User: The target is a PD-(D/E)XK nuclease superfamily protein from Alphaproteobacteria.

Target sequence: MDQDALEKILNAALDALYAHDQPMIVMDVNERTLCARLSAILQNFFHRHSVHAEYNRHGVYPKEIELPNGEGVLTSTRVFPDIIIHQPGHDGENILVIEVKKSTNVMPDETDLRKLEKIKEQIAYCYAVFLRLSAGEGAARANVRMVWV

Starting minibinder sequence: GEKLSKALKFFDEKGAKKFPPSFLANFYSFIYSLADSGNEESAVRTIVAILLVFNNADDDDDDDFDDDDFDDLLALLS

In silico complex, binder last:
Amino acid sequence: MDQDALEKILNAALDALYAHDQPMIVMDVNERTLCARLSAILQNFFHRHSVHAEYNRHGVYPKEIELPNGEGVLTSTRVFPDIIIHQPGHDGENILVIEVKKSTNVMPDETDLRKLEKIKEQIAYCYAVFLRLSAGEGAARANVRMVWV
Amino acid sequence: GEKLSKALKFFDEKGAKKFPPSFLANFYSFIYSLADSGNEESAVRTIVAILLVFNNADDDDDDDFDDDDFDDLLALLS
């Protein structure tokens, strides 16, 4: 499965999210709720892979990566990807890591893009994507931004 | 609607064989949920997306997808 296939799936899942969950999105519900809904929708496209929201927060073995701190020193840091898609099992493939922010969250994209770059490299995900979901008053599917790392 | 009925018929006849029964039960439930909420266009796009993605699976015993099948799938998105 390549990036074009994953992008087709993700666009269809986003279409369904905004079609089915529009009232909740307009109410600006928290990112955790949107991630849970999106991950449940994404699972409908995968029969050999598992889709998880907040995996490391609820998993037995937290994943860690090395990130520079404010002084540029690499430290081991626990990471909590918003959504992952992987094949279950010890030798399972890590296909996609997704970071999500609402348009109403003022944090800039660059922080998440750098996080995704390190996650993709150090945890060996095949693909990584950042989603800026349109939320709050005037939320629209067309305003969703998707950036592949 | 007509497009959804055509997409479902296409999936039942050519796509469903490629998926385990538990997946199919969840998938149909999801598609019908979209349709019942008035989102038939999203349901059609979902069916077409999964069929297009699955066509690139290994070339084991899949002989049901030809160039006419791809043209029919793309027409459902028009």
């Amino acid at each position: 499965m390549d990036q074009d296939a994953l992008e087709k799936i993700l666009n269809a899942a986003l279409d369904a999210l905004y079609a089915h969950d529009q009232p909740m999105i307009v109410m600006d519900v928290n990112e955790r709720t949107l991630c849970a809904r999106l991950s449940a929708i994404l699972q409908n496209f995968f029969h050999r892979h598992s889709v998880h929201a907040e995996y490391n927060r609820h998993g037995v073995y937290p994943k860690e990566i090395e990130l520079p701190n404010g002084e540029g020193v690499l430290t081991s840091t626990r990471v909590f990807p918003d959504i992952i898609i992987h094949q279950p099992g010890h030798d399972g493939e890590n296909i996609l890591v997704i970071e999500v922010k609402k348009s109403t969250n003022v944090m800039p994209d660059e922080t998440d893009l750098r996080k995704l770059e390190k996650i993709k490299e150090q945890i060996a995900y095949c693909y990584a994507v950042f989603l800026r979901l349109s939320a709050g008053e005037g939320a629209a599917r067309a305003n969703v931004r998707m950036v592949w790392v | 609607g007509e497009k959804l009925s055509k997409a479902l018929k296409f999936f039942d006849e050519k796509g469903a064989k490629k998926f385990p029964p538990s997946f199919l039960a969840n998938f149909y439930s999801f598609i019908y949920s979209l349709a019942d909420s008035g989102n038939e266009e999203s349901a059609v796009r979902t069916i077409v997306a999964i069929l297009l993605v699955f066509n690139n699976a290994d070339d084991d015993d899949d002989d049901d997808f030809d160039d006419d099948d791809f043209d029919d799938l793309l027409a459902l998105l028009s």

All structures and outcomes here are computer predictions, not laboratory measurements.

The first step replaces the binder's Asn39, in a loop, with His. What happens?

Advisor: Predicted binding is improved, and this design becomes the current lead. Asn39 rests against the target's Ala19 and hydrogen bonds to its backbone, and His does the same. The ring may fit there more snugly, but the contacts alone do not explain the gain.

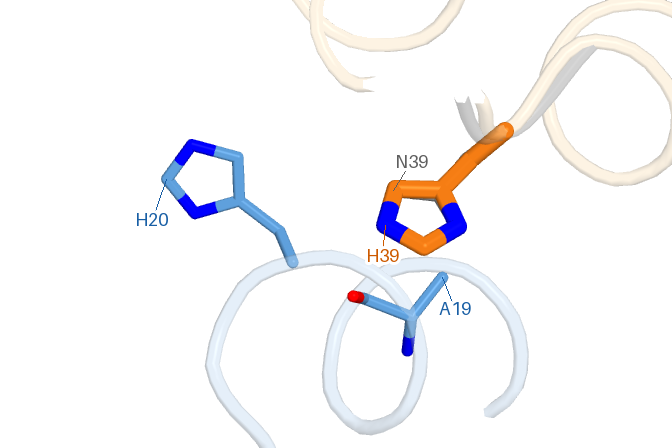
Binder Asn39 to His near target Ala19 and His20, with the old side chain gray, the new one orange and target residues blue. These views use one predicted model apiece and draw its polar contacts as dashes; some don't hold up in repeat predictions, and the text doesn't count them.

User: What about Phe30 to Tyr in the binder's second helix, with Val53 to Ile in its third?

Advisor: The pair is far less likely to bind, by the model, and is dropped. In the current lead, Phe30 lies against the target's Ile41 and Asn44, and Val53 against its Ala5 and Ile9. The variant cannot be placed reliably. Both replacements add bulk that could crowd the interface, but their effects cannot be separated.

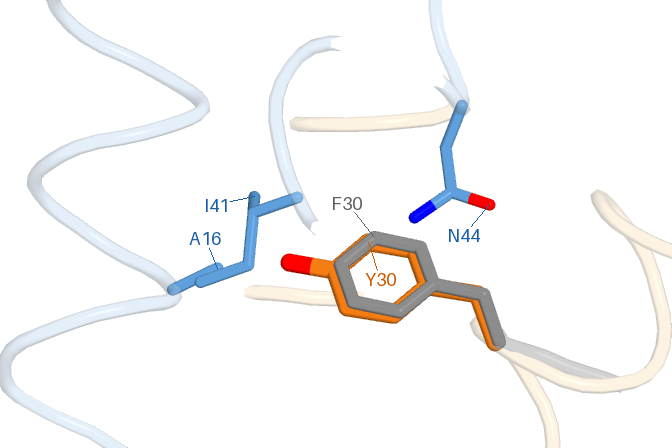
Phe30 to Tyr, laid onto the earlier design's pose, with target Ala16, Ile41 and Asn44.

User: And His39 to Leu, back in the binder's loop?

Advisor: This is a much poorer predicted binder, so His stays. The model no longer settles on a convincing complex. His and Asn can both hydrogen bond to the backbone of target Ala19, while a Leu side chain cannot, which suggests that this position needs a polar group.

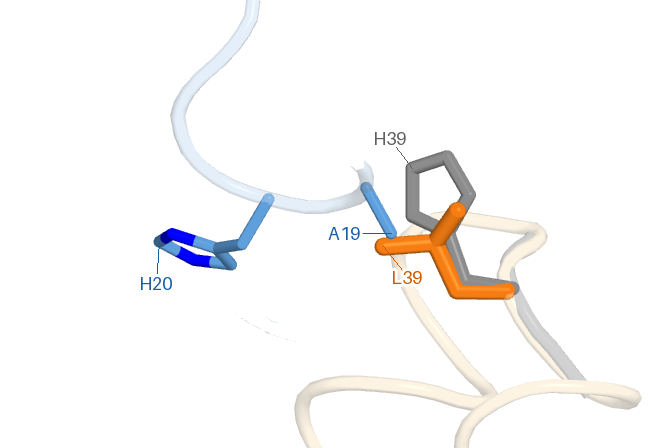
His39 to Leu, laid onto the earlier design's pose, with target Ala19 and His20.

User: How does Phe27 to Leu, in the second helix, fare?

Advisor: It outperforms the current lead in silico and takes its place. Both side chains only graze the target's Asn44, so direct contact offers little explanation. The smaller Leu may let the binder's helices settle together more comfortably.

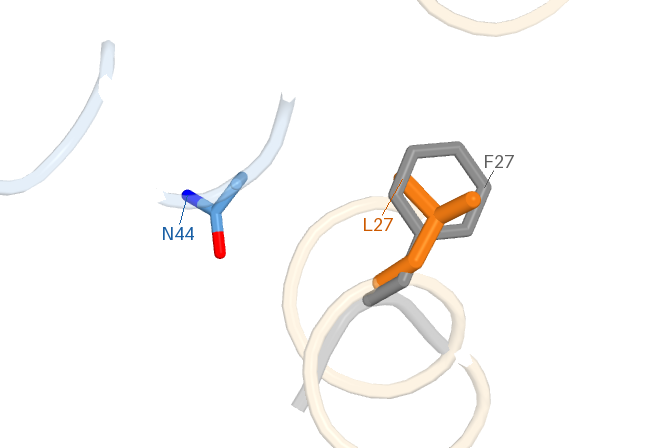
Phe27 to Leu, with target Asn44.

User: What does Leu77 to Val do in the binder's fourth helix?

Advisor: The design is more likely to bind, by the model, and Val77 is carried forward. Neither residue makes a consistent contact with the target, so the interface does not account for this result.

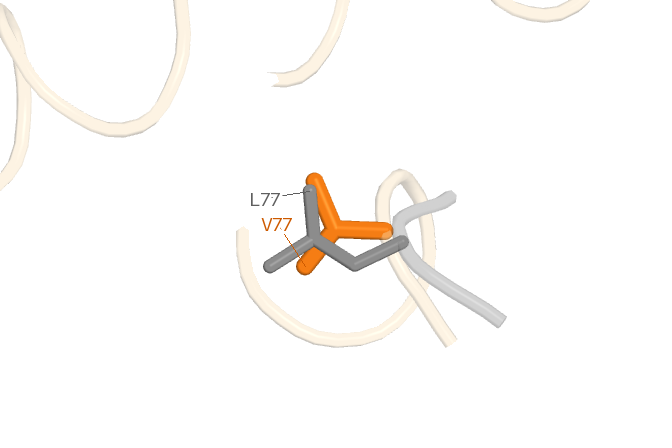
Leu77 to Val, with no target residue close enough to draw.

User: And Ala57 to Thr, in a binder loop?

Advisor: Predicted binding is essentially unchanged, and the current lead keeps Ala. Neither side chain engages the target steadily, so the added hydroxyl and methyl seem to have little to act on.

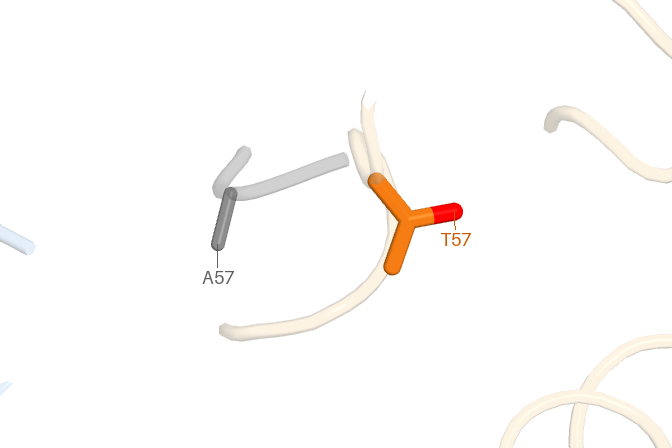
Ala57 to Thr, with the old binder laid onto the new pose and no target residue close enough to draw.

User: What follows from Arg45 to Ala, in the third helix?

Advisor: Predicted binding is reduced, and Arg is retained. At this stage Arg45 only brushes the target's Ala12 and Asp15, as does Ala, although it forms a salt bridge with Asp15 in the starting design. Removing a positive charge near that acid may be the cost. Elsewhere, binder Ser42 gains a hydrogen bond to the backbone of target Ala16, while binder Phe54 loses contact with target His47.

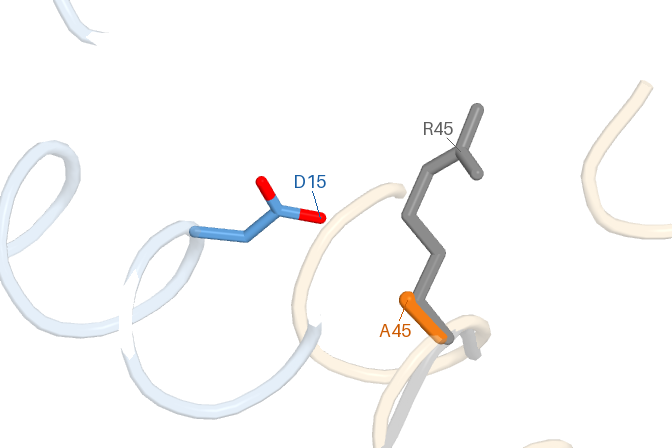
Arg45 to Ala, with target Asp15.

User: How about Phe54 to Ile, further along that helix?

Advisor: It underperforms by a wide margin in silico and is set aside. Phe54 sits against His47 in a target loop, whereas Ile has no lasting contact with the target. A flat aromatic ring probably reaches and covers that histidine in a way the shorter, branched chain cannot.

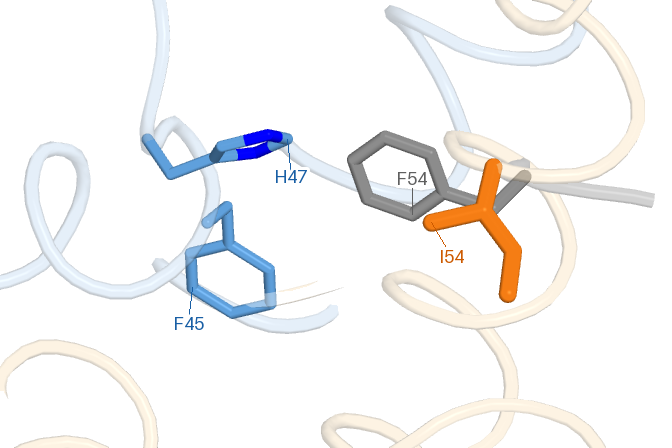
Phe54 to Ile, with target Phe45 and His47.

User: What if Phe23 goes to Met in the second helix, and Leu52 to Ala in the third?

Advisor: Predicted binding is sharply reduced, and neither replacement is kept. Phe23 nestles against the target's Asn44, Phe45, Phe46 and His47, while Leu52 touches its Lys8. The variant has no dependable placement on the target. Losing a rigid ring from that aromatic patch is a plausible cause, but shortening Leu52 could also contribute.

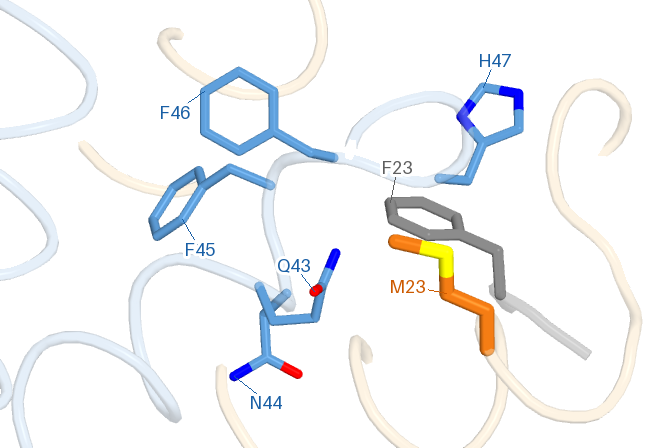
Phe23 to Met, with target Gln43, Asn44, Phe45, Phe46 and His47.

User: And Phe30 to Asn, in the second helix?

Advisor: The result is a far poorer predicted binder, so Phe remains. Its ring spans the target's Ala16, Ile41 and Asn44, bridging two helices, and with Asn the model finds no trustworthy arrangement. A small polar amide is probably a poor substitute on this largely nonpolar surface.

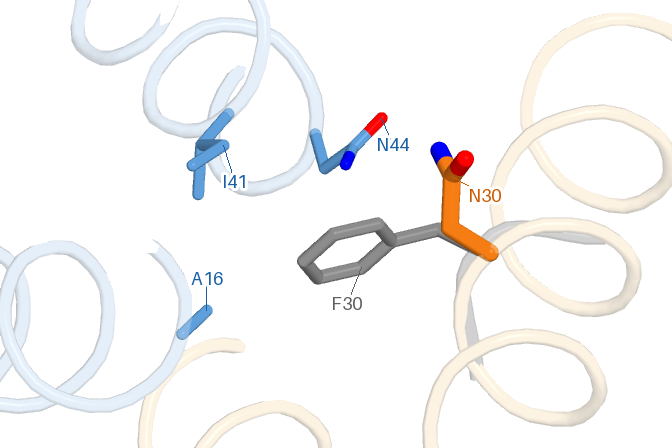
Phe30 to Asn, with target Ala16, Ile41 and Asn44.

User: What comes of Ser42 to Thr, in the third helix?

Advisor: It is less likely to bind, by the model, and Ser stays. Ser42 only skims the target's Asp15 and Ala16, while Thr presses against both. Closer contact is evidently not enough, and the contacts leave the loss unexplained.

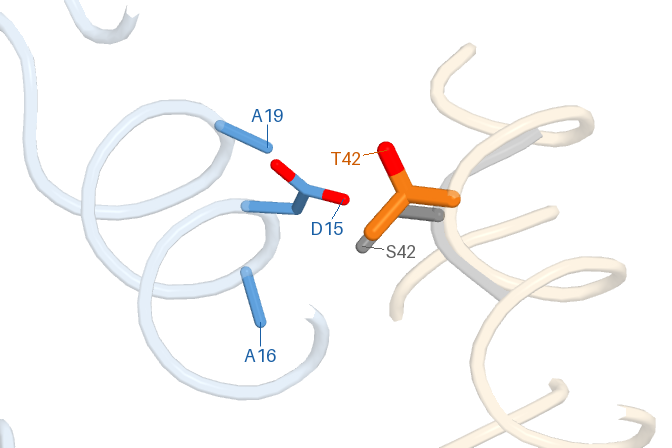
Ser42 to Thr, with target Asp15, Ala16 and Ala19.

User: How about Ser42 to Val, together with Thr46 to Ser in the same helix?

Advisor: This is a better predicted binder, and both replacements enter the current lead. Val42 fits against the target's Asp15 and Ala16 more closely than Ser, and Ser46 preserves Thr's contact with target Phe45. Binder Phe30 now also reaches Phe45, while binder Leu52 leaves target Lys8.

Val resembles Thr in shape but has a methyl in place of the hydroxyl, which may suit Ala16 better. Alternatively, the smaller Ser46 may make room for the helix to settle. Neither is tested alone, so the credit belongs to the pair.

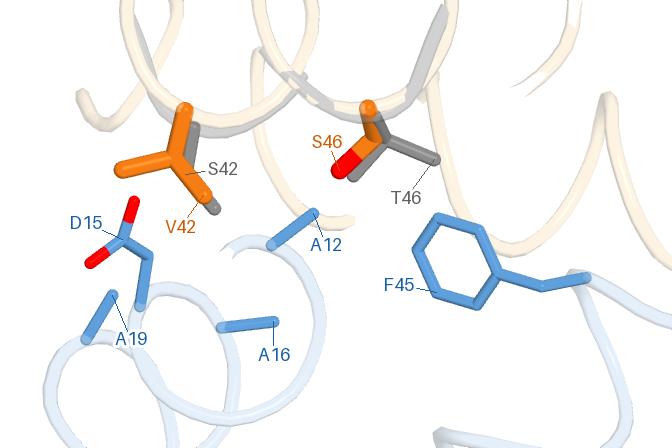
Ser42 to Val and Thr46 to Ser, with target Ala12, Asp15, Ala16, Ala19 and Phe45.

User: What about Leu34 to Met in the second helix, plus Arg45 to Lys in the third?

Advisor: The combination underperforms in silico and is not adopted. Met keeps Leu's contacts with the target's Ala16 and His20. Arg45 forms a salt bridge with target Asp15 in the current lead, and Lys keeps it while also leaning on Ala12 and Asp15. With the contacts preserved, the loss has no clear explanation and cannot be assigned to either replacement.

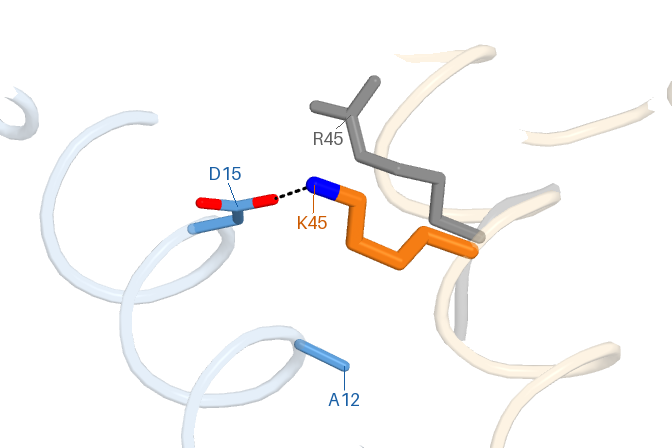
Arg45 to Lys, with target Ala12 and Asp15.

User: And His39 to Asn in the loop, with Arg45 to Ser?

Advisor: Predicted binding is reduced, so the current lead stands. Asn39 still touches the target's Ala19 but here lacks the backbone hydrogen bond that His makes. Ser45 is uncharged and hardly reaches target Asp15, so the salt bridge disappears. Earlier steps favor His over Asn and Arg over Ala, so both replacements may contribute.

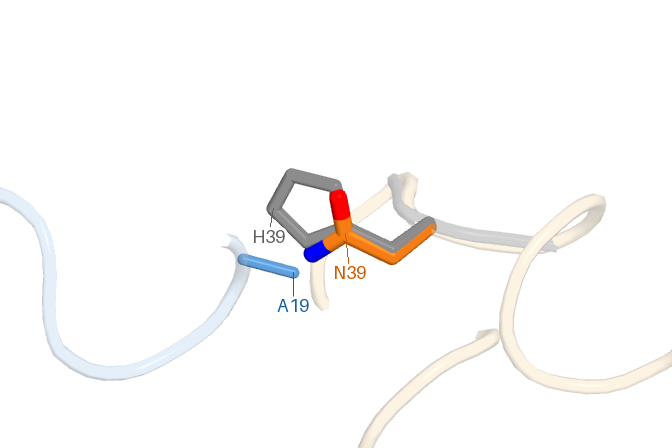
His39 to Asn, with target Ala19.

User: What happens with Leu34 to Ala, in the second helix?

Advisor: The design is much less likely to bind, by the model, and Leu is kept. Leu34 covers the target's Ala16 and His20, while Ala loses the former and only grazes the latter. The lone methyl probably leaves a gap where Leu provides hydrophobic packing.

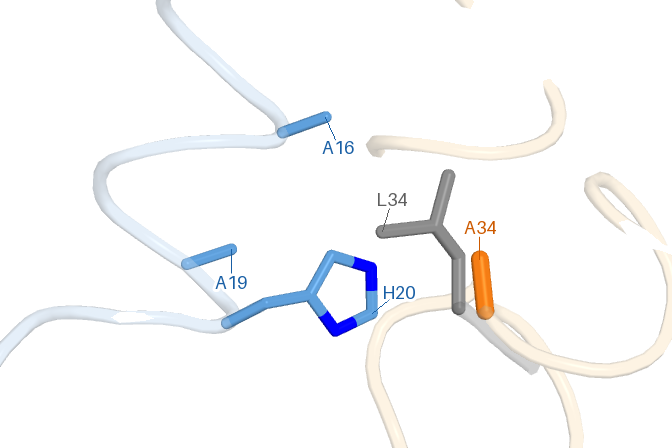
Leu34 to Ala, with target Ala16, Ala19 and His20.

User: How does Lys9 to Arg, in the binder's first helix, compare?

Advisor: It performs about equally in silico and is not carried forward. The charge is conserved, and neither side chain holds a contact with the target. Binder Phe54 picks up a contact with target Ile9, without apparent benefit.

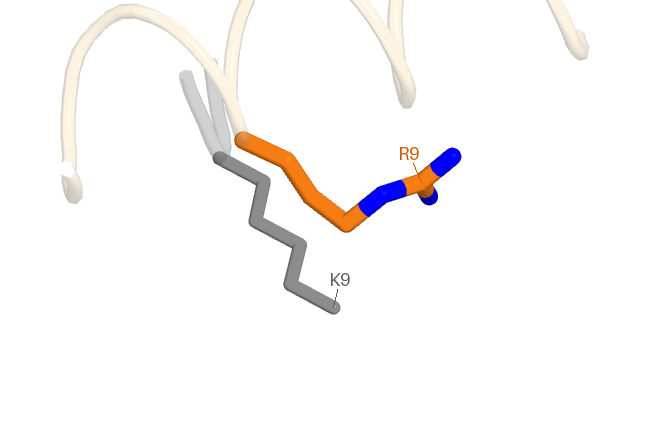
Lys9 to Arg, with no target residue close enough to draw.

User: And Leu27 to Ile, in the second helix?

Advisor: This is a poorer predicted binder, so Leu27 stays. Both residues only brush the target's Asn44, but contacts shift elsewhere. The binder's Pro20, Phe23 and Val53 lose the target's His47, Phe45 and Ala5, respectively. Meanwhile binder Ala49 gains target Ile9 and Phe45, and binder Leu52 regains target Lys8. Ile branches closer to the backbone than Leu, which may nudge the helices into a less favorable arrangement.

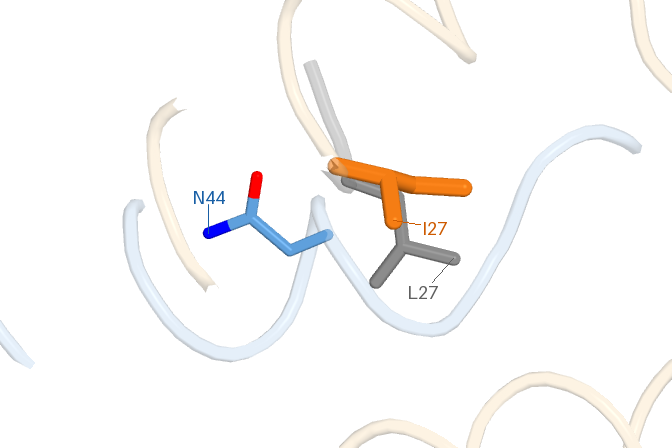
Leu27 to Ile, with target Asn44.

User: What about Lys6 to Ile, in the binder's first helix?

Advisor: Predicted binding stays about level, and Lys remains. Neither residue has a persistent contact with the target, which may be why exchanging a charged side chain for a hydrophobic one matters so little.

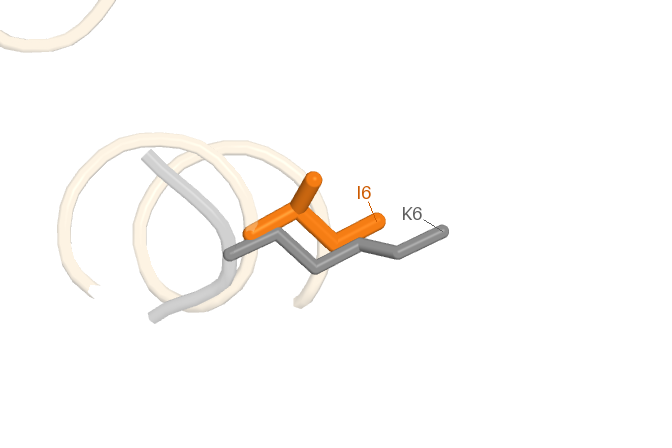
Lys6 to Ile, with no target residue close enough to draw.

User: Which design comes out best overall?

Advisor: It is the one combining Phe27 to Leu, Asn39 to His, Ser42 to Val, Thr46 to Ser and Leu77 to Val. It is a far better predicted binder than the starting design, and its interface is modelled with confidence.

Final sequence: GEKLSKALKFFDEKGAKKFPPSFLANLYSFIYSLADSGHEEVAVRSIVAILLVFNNADDDDDDDFDDDDFDDLLALVS

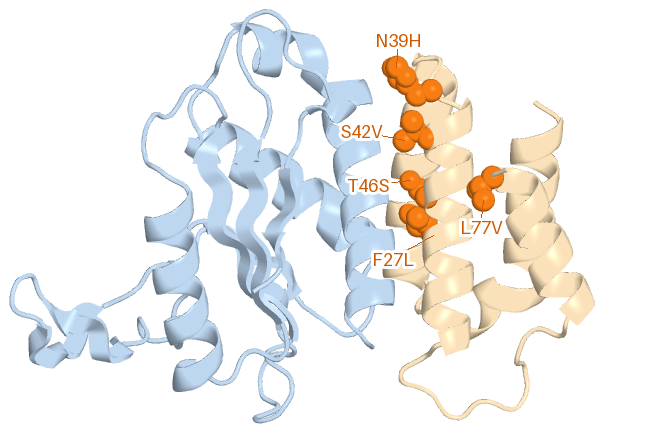
The whole final complex, with the target pale blue, the binder pale orange and side chains that differ from the start as orange spheres.

User: What does this target want from a binder?

Advisor: The predictions favor aromatic and hydrophobic side chains across two target helices and the adjoining loop. Binder Phe30 covers target Ala16, Ile41, Asn44 and Phe45, Leu34 covers Ala16 and His20, and Phe54 meets His47. Single replacements support a ring at binder positions 30 and 54 and a sizeable nonpolar chain at 34. Binder Phe23, against target Asn44 through His47, and Val53, against Ala5 and Ile9, also look worth keeping, though each is changed only in a pair.

Around that core, the model favors binder His39 for its hydrogen bond to the backbone of target Ala19, and Arg45 opposite target Asp15. It prefers binder Val42 and Ser46 as a pair, and Leu at 27 over Phe or Ile. Binder Val77 is favored for unclear reasons. Other contacts go untested: binder Phe19 and Pro20 with target His47, Ile50 with Phe45, and a salt bridge from Asp59 to Arg48.

The predictions argue against making binder position 30 small and polar, shrinking 34 to Ala, removing the ring at 54, placing Leu at 39 or Thr alone at 42, and stripping the charge from 45.